Target, a response regulator receiver domain-containing protein from Sphingomonas: MADTAAFILLVEDDPDISAITTIALHLDPGFTVTSMRTATDALQHLRLCPRPDLILVDNNLPDMEGVSLVNAIAALLEEPPPIAFITAAHRAADRQRFEAAGAAGVIAKPFDPIGLAAEVRALLSRAGAVHADRSTR

Starting design, a 74-residue minibinder: MDKEDEKLKERLEKLLEKIKELIEKFKKDKKNKEDKEEILRYLYELWEIVSKLPEYRDEYRKFLDDFIDAYIKD

Co-folded model of the target and the binder:
Amino acid sequence: MADTAAFILLVEDDPDISAITTIALHLDPGFTVTSMRTATDALQHLRLCPRPDLILVDNNLPDMEGVSLVNAIAALLEEPPPIAFITAAHRAADRQRFEAAGAAGVIAKPFDPIGLAAEVRALLSRAGAVHADRSTR
Amino acid sequence: MDKEDEKLKERLEKLLEKIKELIEKFKKDKKNKEDKEEILRYLYELWEIVSKLPEYRDEYRKFLDDFIDAYIKD
């Protein structure tokens, strides 16, 4: 029972990396992945569609920084899903910025494509333990 | 001709041949997890090379789309 269904929203502007990341995530058969190429498209998706279980964000998006997107999501949604960064910016100062913005985790680029799904599942489990006590919906 | 570009092109050609073989094998047995993982490793390495050799991006995209069709389209 390790493949509980989960909806992942991926925000990544490079279509080739987005496709590779999606394939890597689908090594976990419980994941459903939707991808958006800009922060604007991601916000519109969140306004119109059911909330994902996790949002994966590249900090370097063409229309805003990923940190700014996290803040915009918090302003849009009363209970935003956990948000993790996928980023080449992995120095201590960068991690502190992402943590201060409320990131649930940081995944370094280049990532291990075989291990990515397990890493994301672990993030969901940690965030889900906090939320599972509150709601069943 | 840049020696680094020659080395990258040689690696690219080897990877393309290998990934073509793996995709064909995958199409015959889509349940093989180890083939999926091996293809994914090669796709990631190939993308890193293609990012440095832009004339190969169209060819890379065709392989990626072909694999996505075989892997995800069910």

The site combined a helical stretch of the target (D16, I17, A19, I20, I23, A24, H26 and L27) with nearby loop residues (D14, P110, F111, P113 and I114) and K109 on a strand. It was mostly nonpolar, with an acidic edge. In the starting design, the binder's second helix faced it with E37, L40, R41, Y44 and W47, and its third helix with Y60, R61, L64, F67 and Y71.

All structures and binding outcomes here were computed, and none was measured. Each variant was built on the running best and compared with it, and every edit refers to a binder position.

Predicted binding strength for the Y44→F variant was lower than for the running best, which was still the starting design. Y44, on the second helix, had rested against the target's P110, F111 and P113. Phenylalanine kept the ring and removed only the hydroxyl, yet the complex could no longer be modelled with confidence. That suggested a role for the hydroxyl, perhaps in reaching the backbone of the target loop. The edit was dropped.

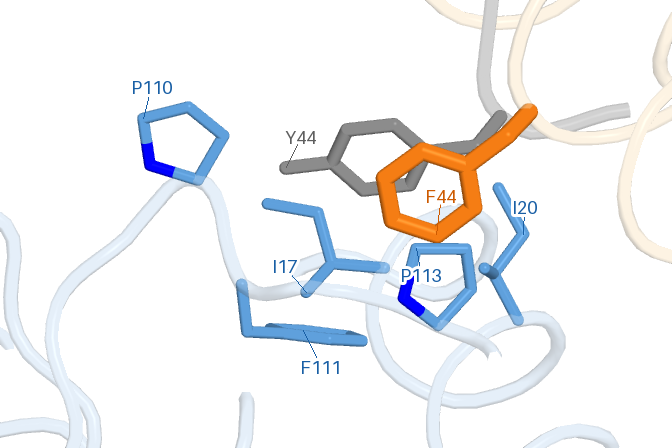
Y44→F beside target I17, I20, P110, F111 and P113, with the old side chain in gray, the new one in orange and target residues in blue. Here and below, any dashes link polar atoms that lie close in one sampled model; only those that persist from model to model count as bonds in the text.

The computed affinity conferred by W47→Y/I72→L exceeded that of the running best. W47, on the second helix, had packed against target D16, I17 and I20. Tyrosine kept all three and added both packing and a hydrogen bond with target D14, as suits a ring with a polar tip lying between isoleucines and aspartates. Elsewhere, binder E48 picked up target P110, while binder R61 lost its hydrogen bond to the backbone of target P15. Position 72 had no stable contact before or after, so the tyrosine was the likelier contributor, although it was not tested alone. Both edits were carried forward.

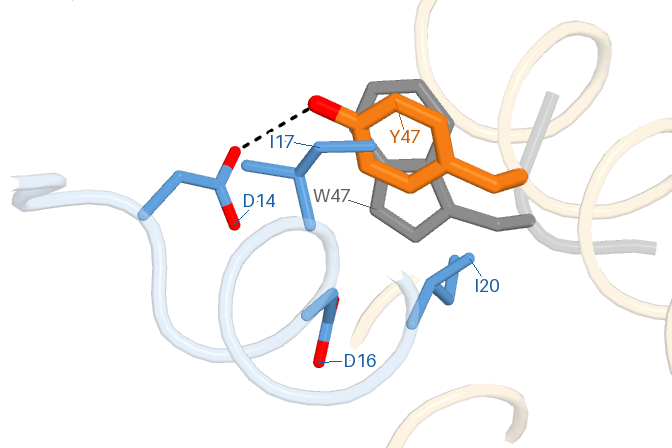
W47→Y with target D14, D16, I17 and I20.

Think of R41→P/Y47→S as a large downgrade to predicted binding. R41 had leaned on target I114, and Y47 had covered target D14, D16, I17 and I20. The variant gave no reliable placement from which to read new contacts, and either edit could have been responsible. Proline tends to disrupt a helix, here the one carrying much of the interface, while serine is far too short to replace a tyrosine ring. Neither was kept.

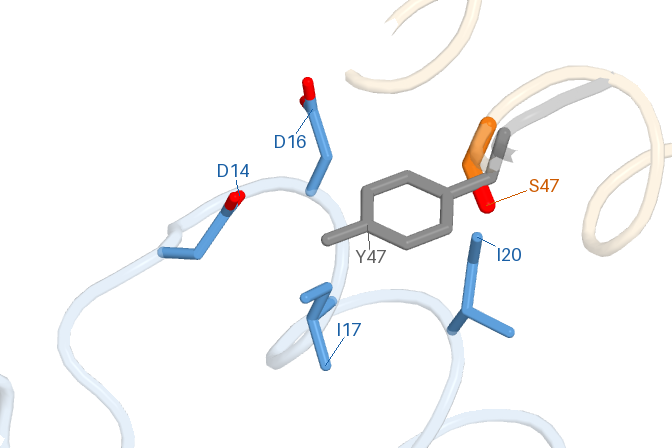
Y47→S with target D14, D16, I17 and I20.

Binding for Y44→L/I68→M was expected to be weaker than for the running best. By now Y44 touched target I17 and I20 as well as P110, F111 and P113, and it hydrogen bonded to the backbone of F111. I68, on the third helix, lay against target I23. The variant's binding mode was uncertain, and the blame could not be divided between the edits. Still, leucine and phenylalanine at position 44 both lacked the hydroxyl, consistent with that backbone bond helping to seat the binder. The pair was discarded.

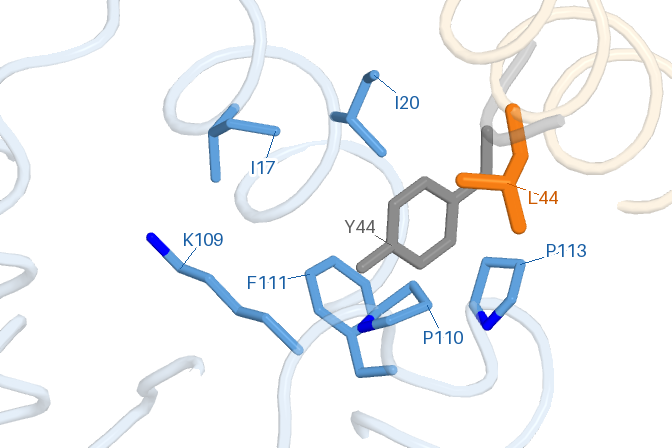
Y44→L among target I17, I20, K109, P110, F111 and P113.

With Y71→H, modelled affinity rose above that of the running best. This residue, near the end of the third helix, packed against target I23 both before and after, and the only contact change was that binder E48 let go of target P110. A smaller, more polar ring may have suited the rim of the site, but the contacts did not explain the gain. H71 was retained.

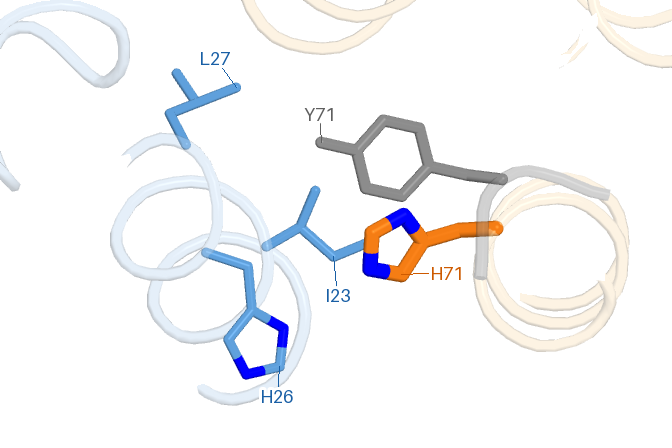
Y71→H near target I23, H26 and L27.

E21→K/E37→K/L43→S/A70→L amounted to an upgrade in predicted binding. On the second helix, K37 packed against target L27 and I114 just as the glutamate had, and position 43 only grazed target I20 as either leucine or serine. Positions 21 and 70 had no lasting target contact, and binder L40 lost its contact with target I114. Lysine has a longer nonpolar stem than glutamate, which might sit better beside two aliphatic side chains, but no single edit could be credited. All four went into the running best.

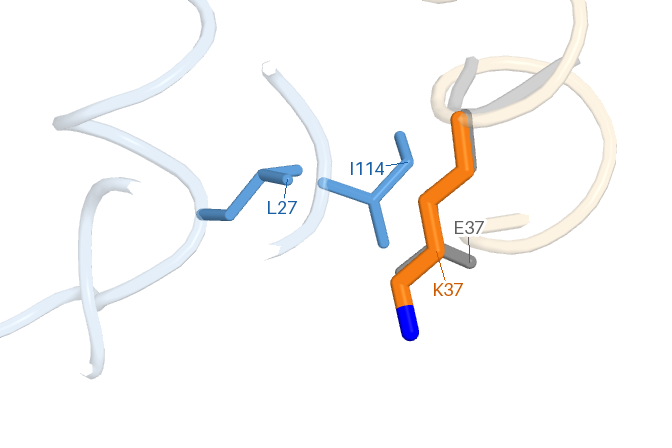
E37→K with target L27 and I114.

Computed binding strength for the R61→M variant fell far below that of the running best. R61, on the third helix, was only brushing target D16 at this stage, whereas methionine packed against it, so the contacts alone did not account for the loss. Charge was the more plausible explanation. Arginine had formed a salt bridge with D16 in the starting design, and a neutral side chain would cover that carboxylate without compensating its charge. The arginine stayed.

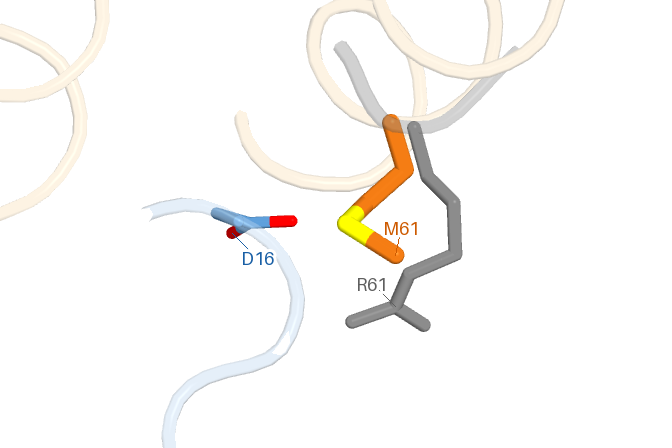
R61→M next to target D16.

The affinity predicted for I68→V/K73→M topped that of the running best. I68 had been packing against target A19, while the shorter valine made only glancing contact with A19 and target I23. Position 73, at the binder's tail, had no consistent contact in either form. A little less bulk might have let the third helix settle more comfortably, though nothing in the contacts established this. Both edits were adopted.

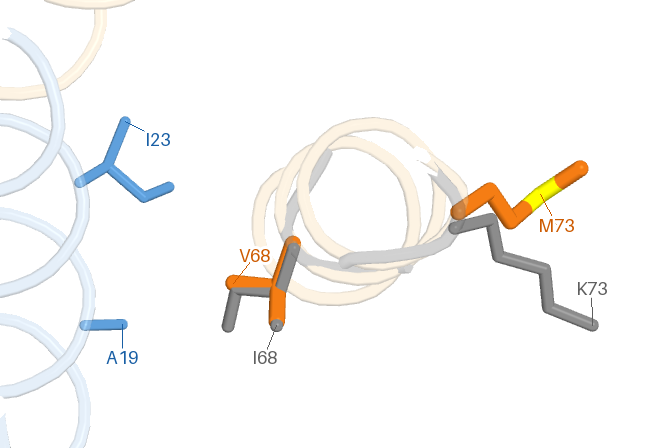
I68→V and K73→M, with target A19 and I23.

In the prediction, K36→H/R41→S was a downgrade to binding. Position 36, on the second helix, traded a faint contact with target L27 for a faint one with target I23, and S41 still touched target I114 as arginine had. The losses appeared elsewhere on that helix: binder L40 and Y47 both came off target I20, and binder Y44 lost its hydrogen bond to the target's F111 backbone. One or both edits seemed to have shifted the helix enough to loosen its central contacts. They were left behind.

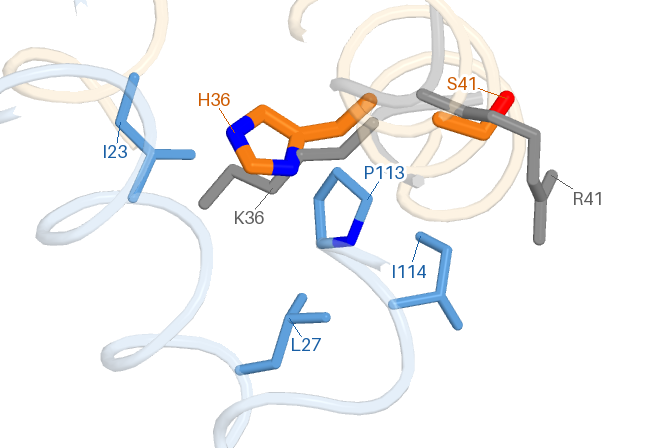
R41→S and K36→H, with target I23, L27, P113 and I114.

Modelled binding for the K30→L/Y60→F variant was stronger than for the running best. Position 30 lay in a loop and never settled against the target. At position 60, on the third helix, phenylalanine packed against target D16 as tyrosine had, and binder S43 gained a contact with target I20. Unlike the hydroxyl at position 44, this one appeared dispensable, which fitted its lack of a hydrogen bond to the target. The individual contributions were unresolved, and the pair became part of the running best.

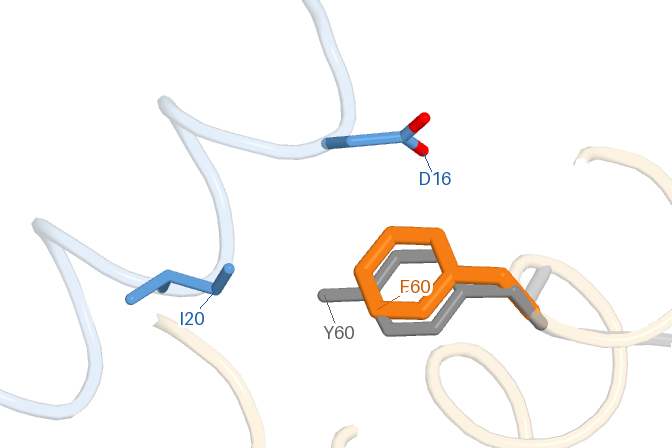
Y60→F with target D16 and I20.

The expected affinity with K14→E roughly equalled that of the running best. This position on the first helix had no stable target contact with either side chain, which probably explained why reversing its charge mattered so little. The edit was not taken up.

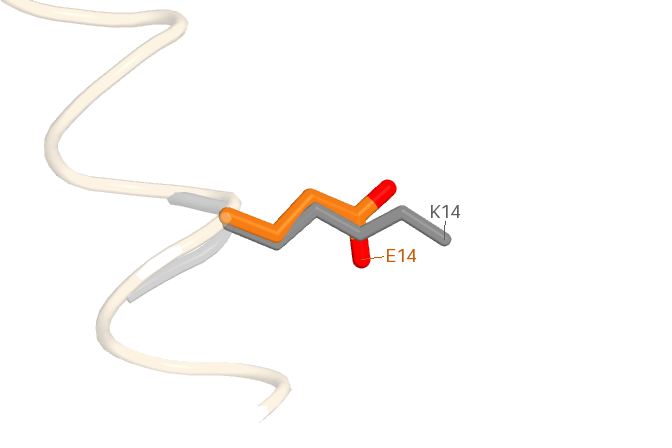
K14→E, with no target residue close enough to be drawn.

Think of K3→P/L12→A as neutral for predicted binding. Both positions belonged to the first helix, and neither engaged the target before or after. Proline is often tolerated in the first turn of a helix, and the shorter side chain at position 12 had no apparent cost at the interface, although that said little about folding stability. The running best stood.

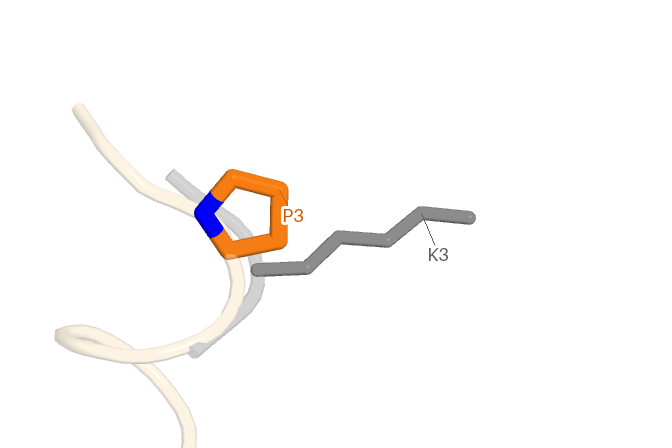
K3→P, with no target residue near enough to be shown.

Predicted binding for N32→D/E48→M came out weaker than for the running best. E48, on the second helix, had just skimmed target P110, and methionine packed against it more fully. Position 32, in a loop, stayed clear of the target. Methionine against proline is a reasonable nonpolar pairing, so the contacts offered no explanation for the decline, and it could not be pinned on either edit. Both were set aside.

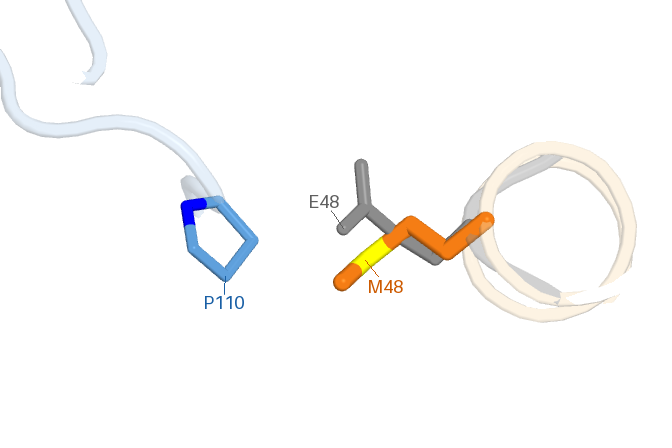
E48→M beside target P110.

The computed affinity conferred by L40→I trailed that of the running best. L40 sat in the nonpolar middle of the site, touching target I20, I23, A24, L27 and P113. Isoleucine kept the last four but exchanged I20 for target I114. Since the two side chains are isomers, shape was the likely issue: isoleucine branches closer to the backbone, is less favorable in a helix, and here no longer reached I20. Leucine was kept.

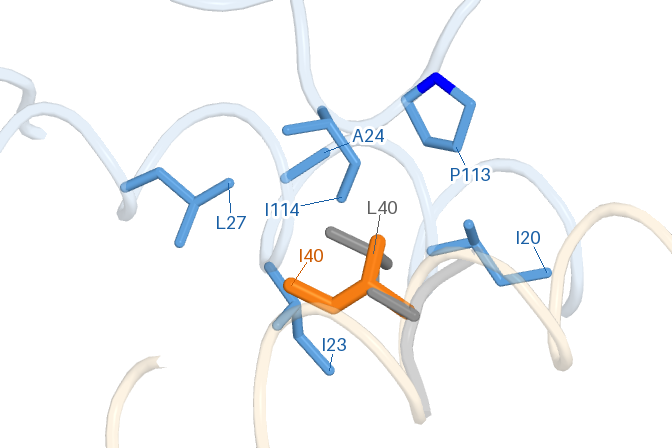
L40→I among target I20, I23, A24, L27, P113 and I114.

R41→A/E48→Q/E55→Q/D69→R left predicted binding about where it was. Alanine still touched target I114, and Q48 skimmed target P110 as glutamate had. Positions 55 and 69, on the third helix, had no lasting contacts, while binder L64 lost its packing against target I20. Arginine at position 41 was evidently replaceable in this combination, although offsetting effects among the edits could not be excluded. None was carried forward.

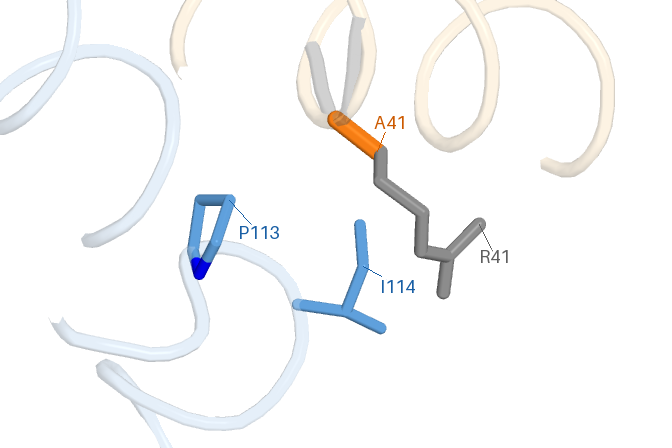
R41→A near target P113 and I114.

Binding strength for the R41→N variant was modelled as lower than for the running best. Asparagine retained the contact with target I114, so no lost contact accounted for the result. Like serine, however, it is short, polar and a weaker helix former than arginine or alanine, and it may have been a poor neighbor for an isoleucine. R41 remained.

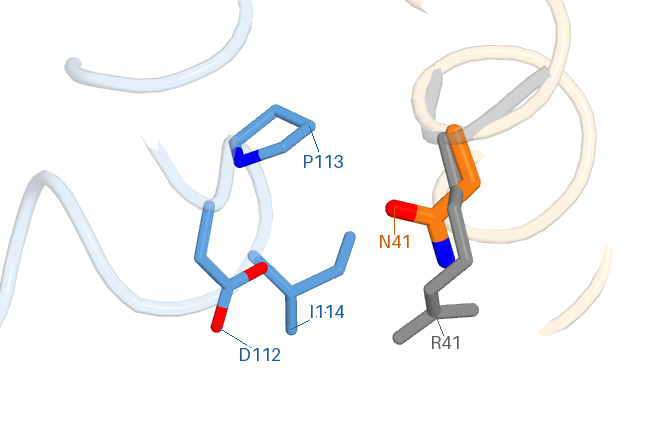
R41→N with target D112, P113 and I114.

The affinity expected from R41→V/E48→M was about equal to that of the running best. Valine packed against target I114, and methionine again made fuller contact with target P110 without a net gain. Valine is not a strong helix former either, so the results at position 41 were more simply read as a preference for nonpolar surface next to I114, whether from alanine, valine or the stem of arginine. That reading was tentative, because alanine and valine both came with other edits. This pair was not adopted.

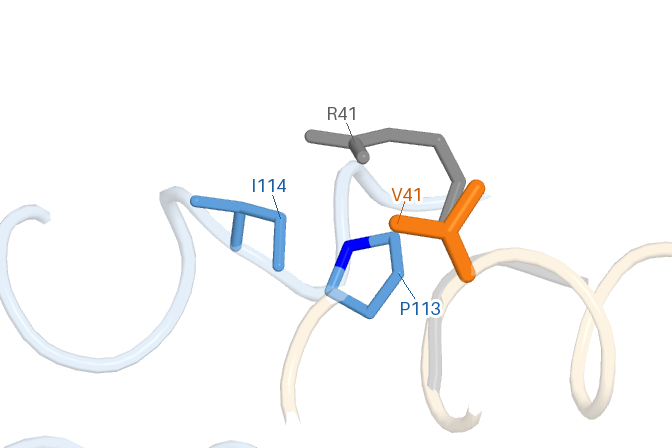
R41→V beside target P113 and I114.

The best design overall was the one reached with K30→L/Y60→F: MDKEDEKLKERLEKLLEKIKKLIEKFKKDLKNKEDKKEILRYSYELYEIVSKLPEYRDEFRKFLDDFVDLHLMD

It carried E21→K/K30→L/E37→K/L43→S/W47→Y/Y60→F/I68→V/A70→L/Y71→H/I72→L/K73→M, and its predicted binding was far better than that of the starting design. In its confidently modelled interface, binder R61 formed a salt bridge with target D16, and binder H71 hydrogen bonded to target H26.

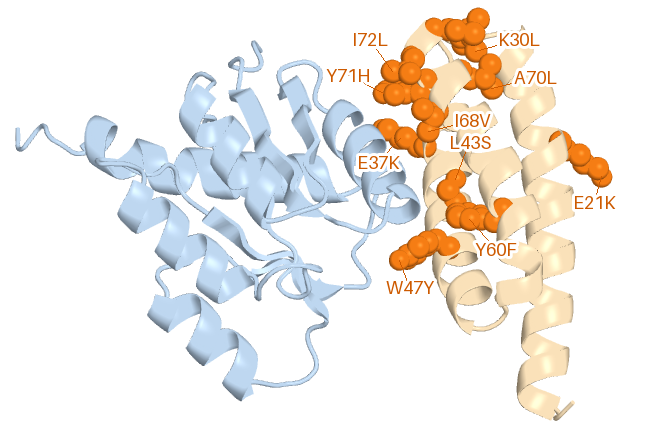
The whole final complex, with the target in pale blue, the binder in pale orange and side chains that differ from the start as orange spheres.

For this target, the predictions favored a nonpolar center with well-placed polar groups around it. On the binder's second helix, that meant leucine at 40 against the target's I20, I23, A24, L27 and P113, tyrosine at 44 bonding to the target's F111 backbone, and tyrosine at 47 bridging the target's isoleucines and D14. Side chains with nonpolar stems at 37 and 41 flanked target I114. On the third helix, the predictions favored arginine at 61 opposite target D16 and histidine at 71 by target I23 and H26. F60, L64 and F67 supplied further packing, though the last two were never varied.

The changes to avoid, by the same predictions, were removing the hydroxyl at 44, replacing the charge at 61 with methionine, swapping leucine for isoleucine at 40, and putting a short polar residue at 41. Proline at 41 together with serine at 47 was especially unfavorable, and extra packing from position 48 against target P110 brought no evident benefit.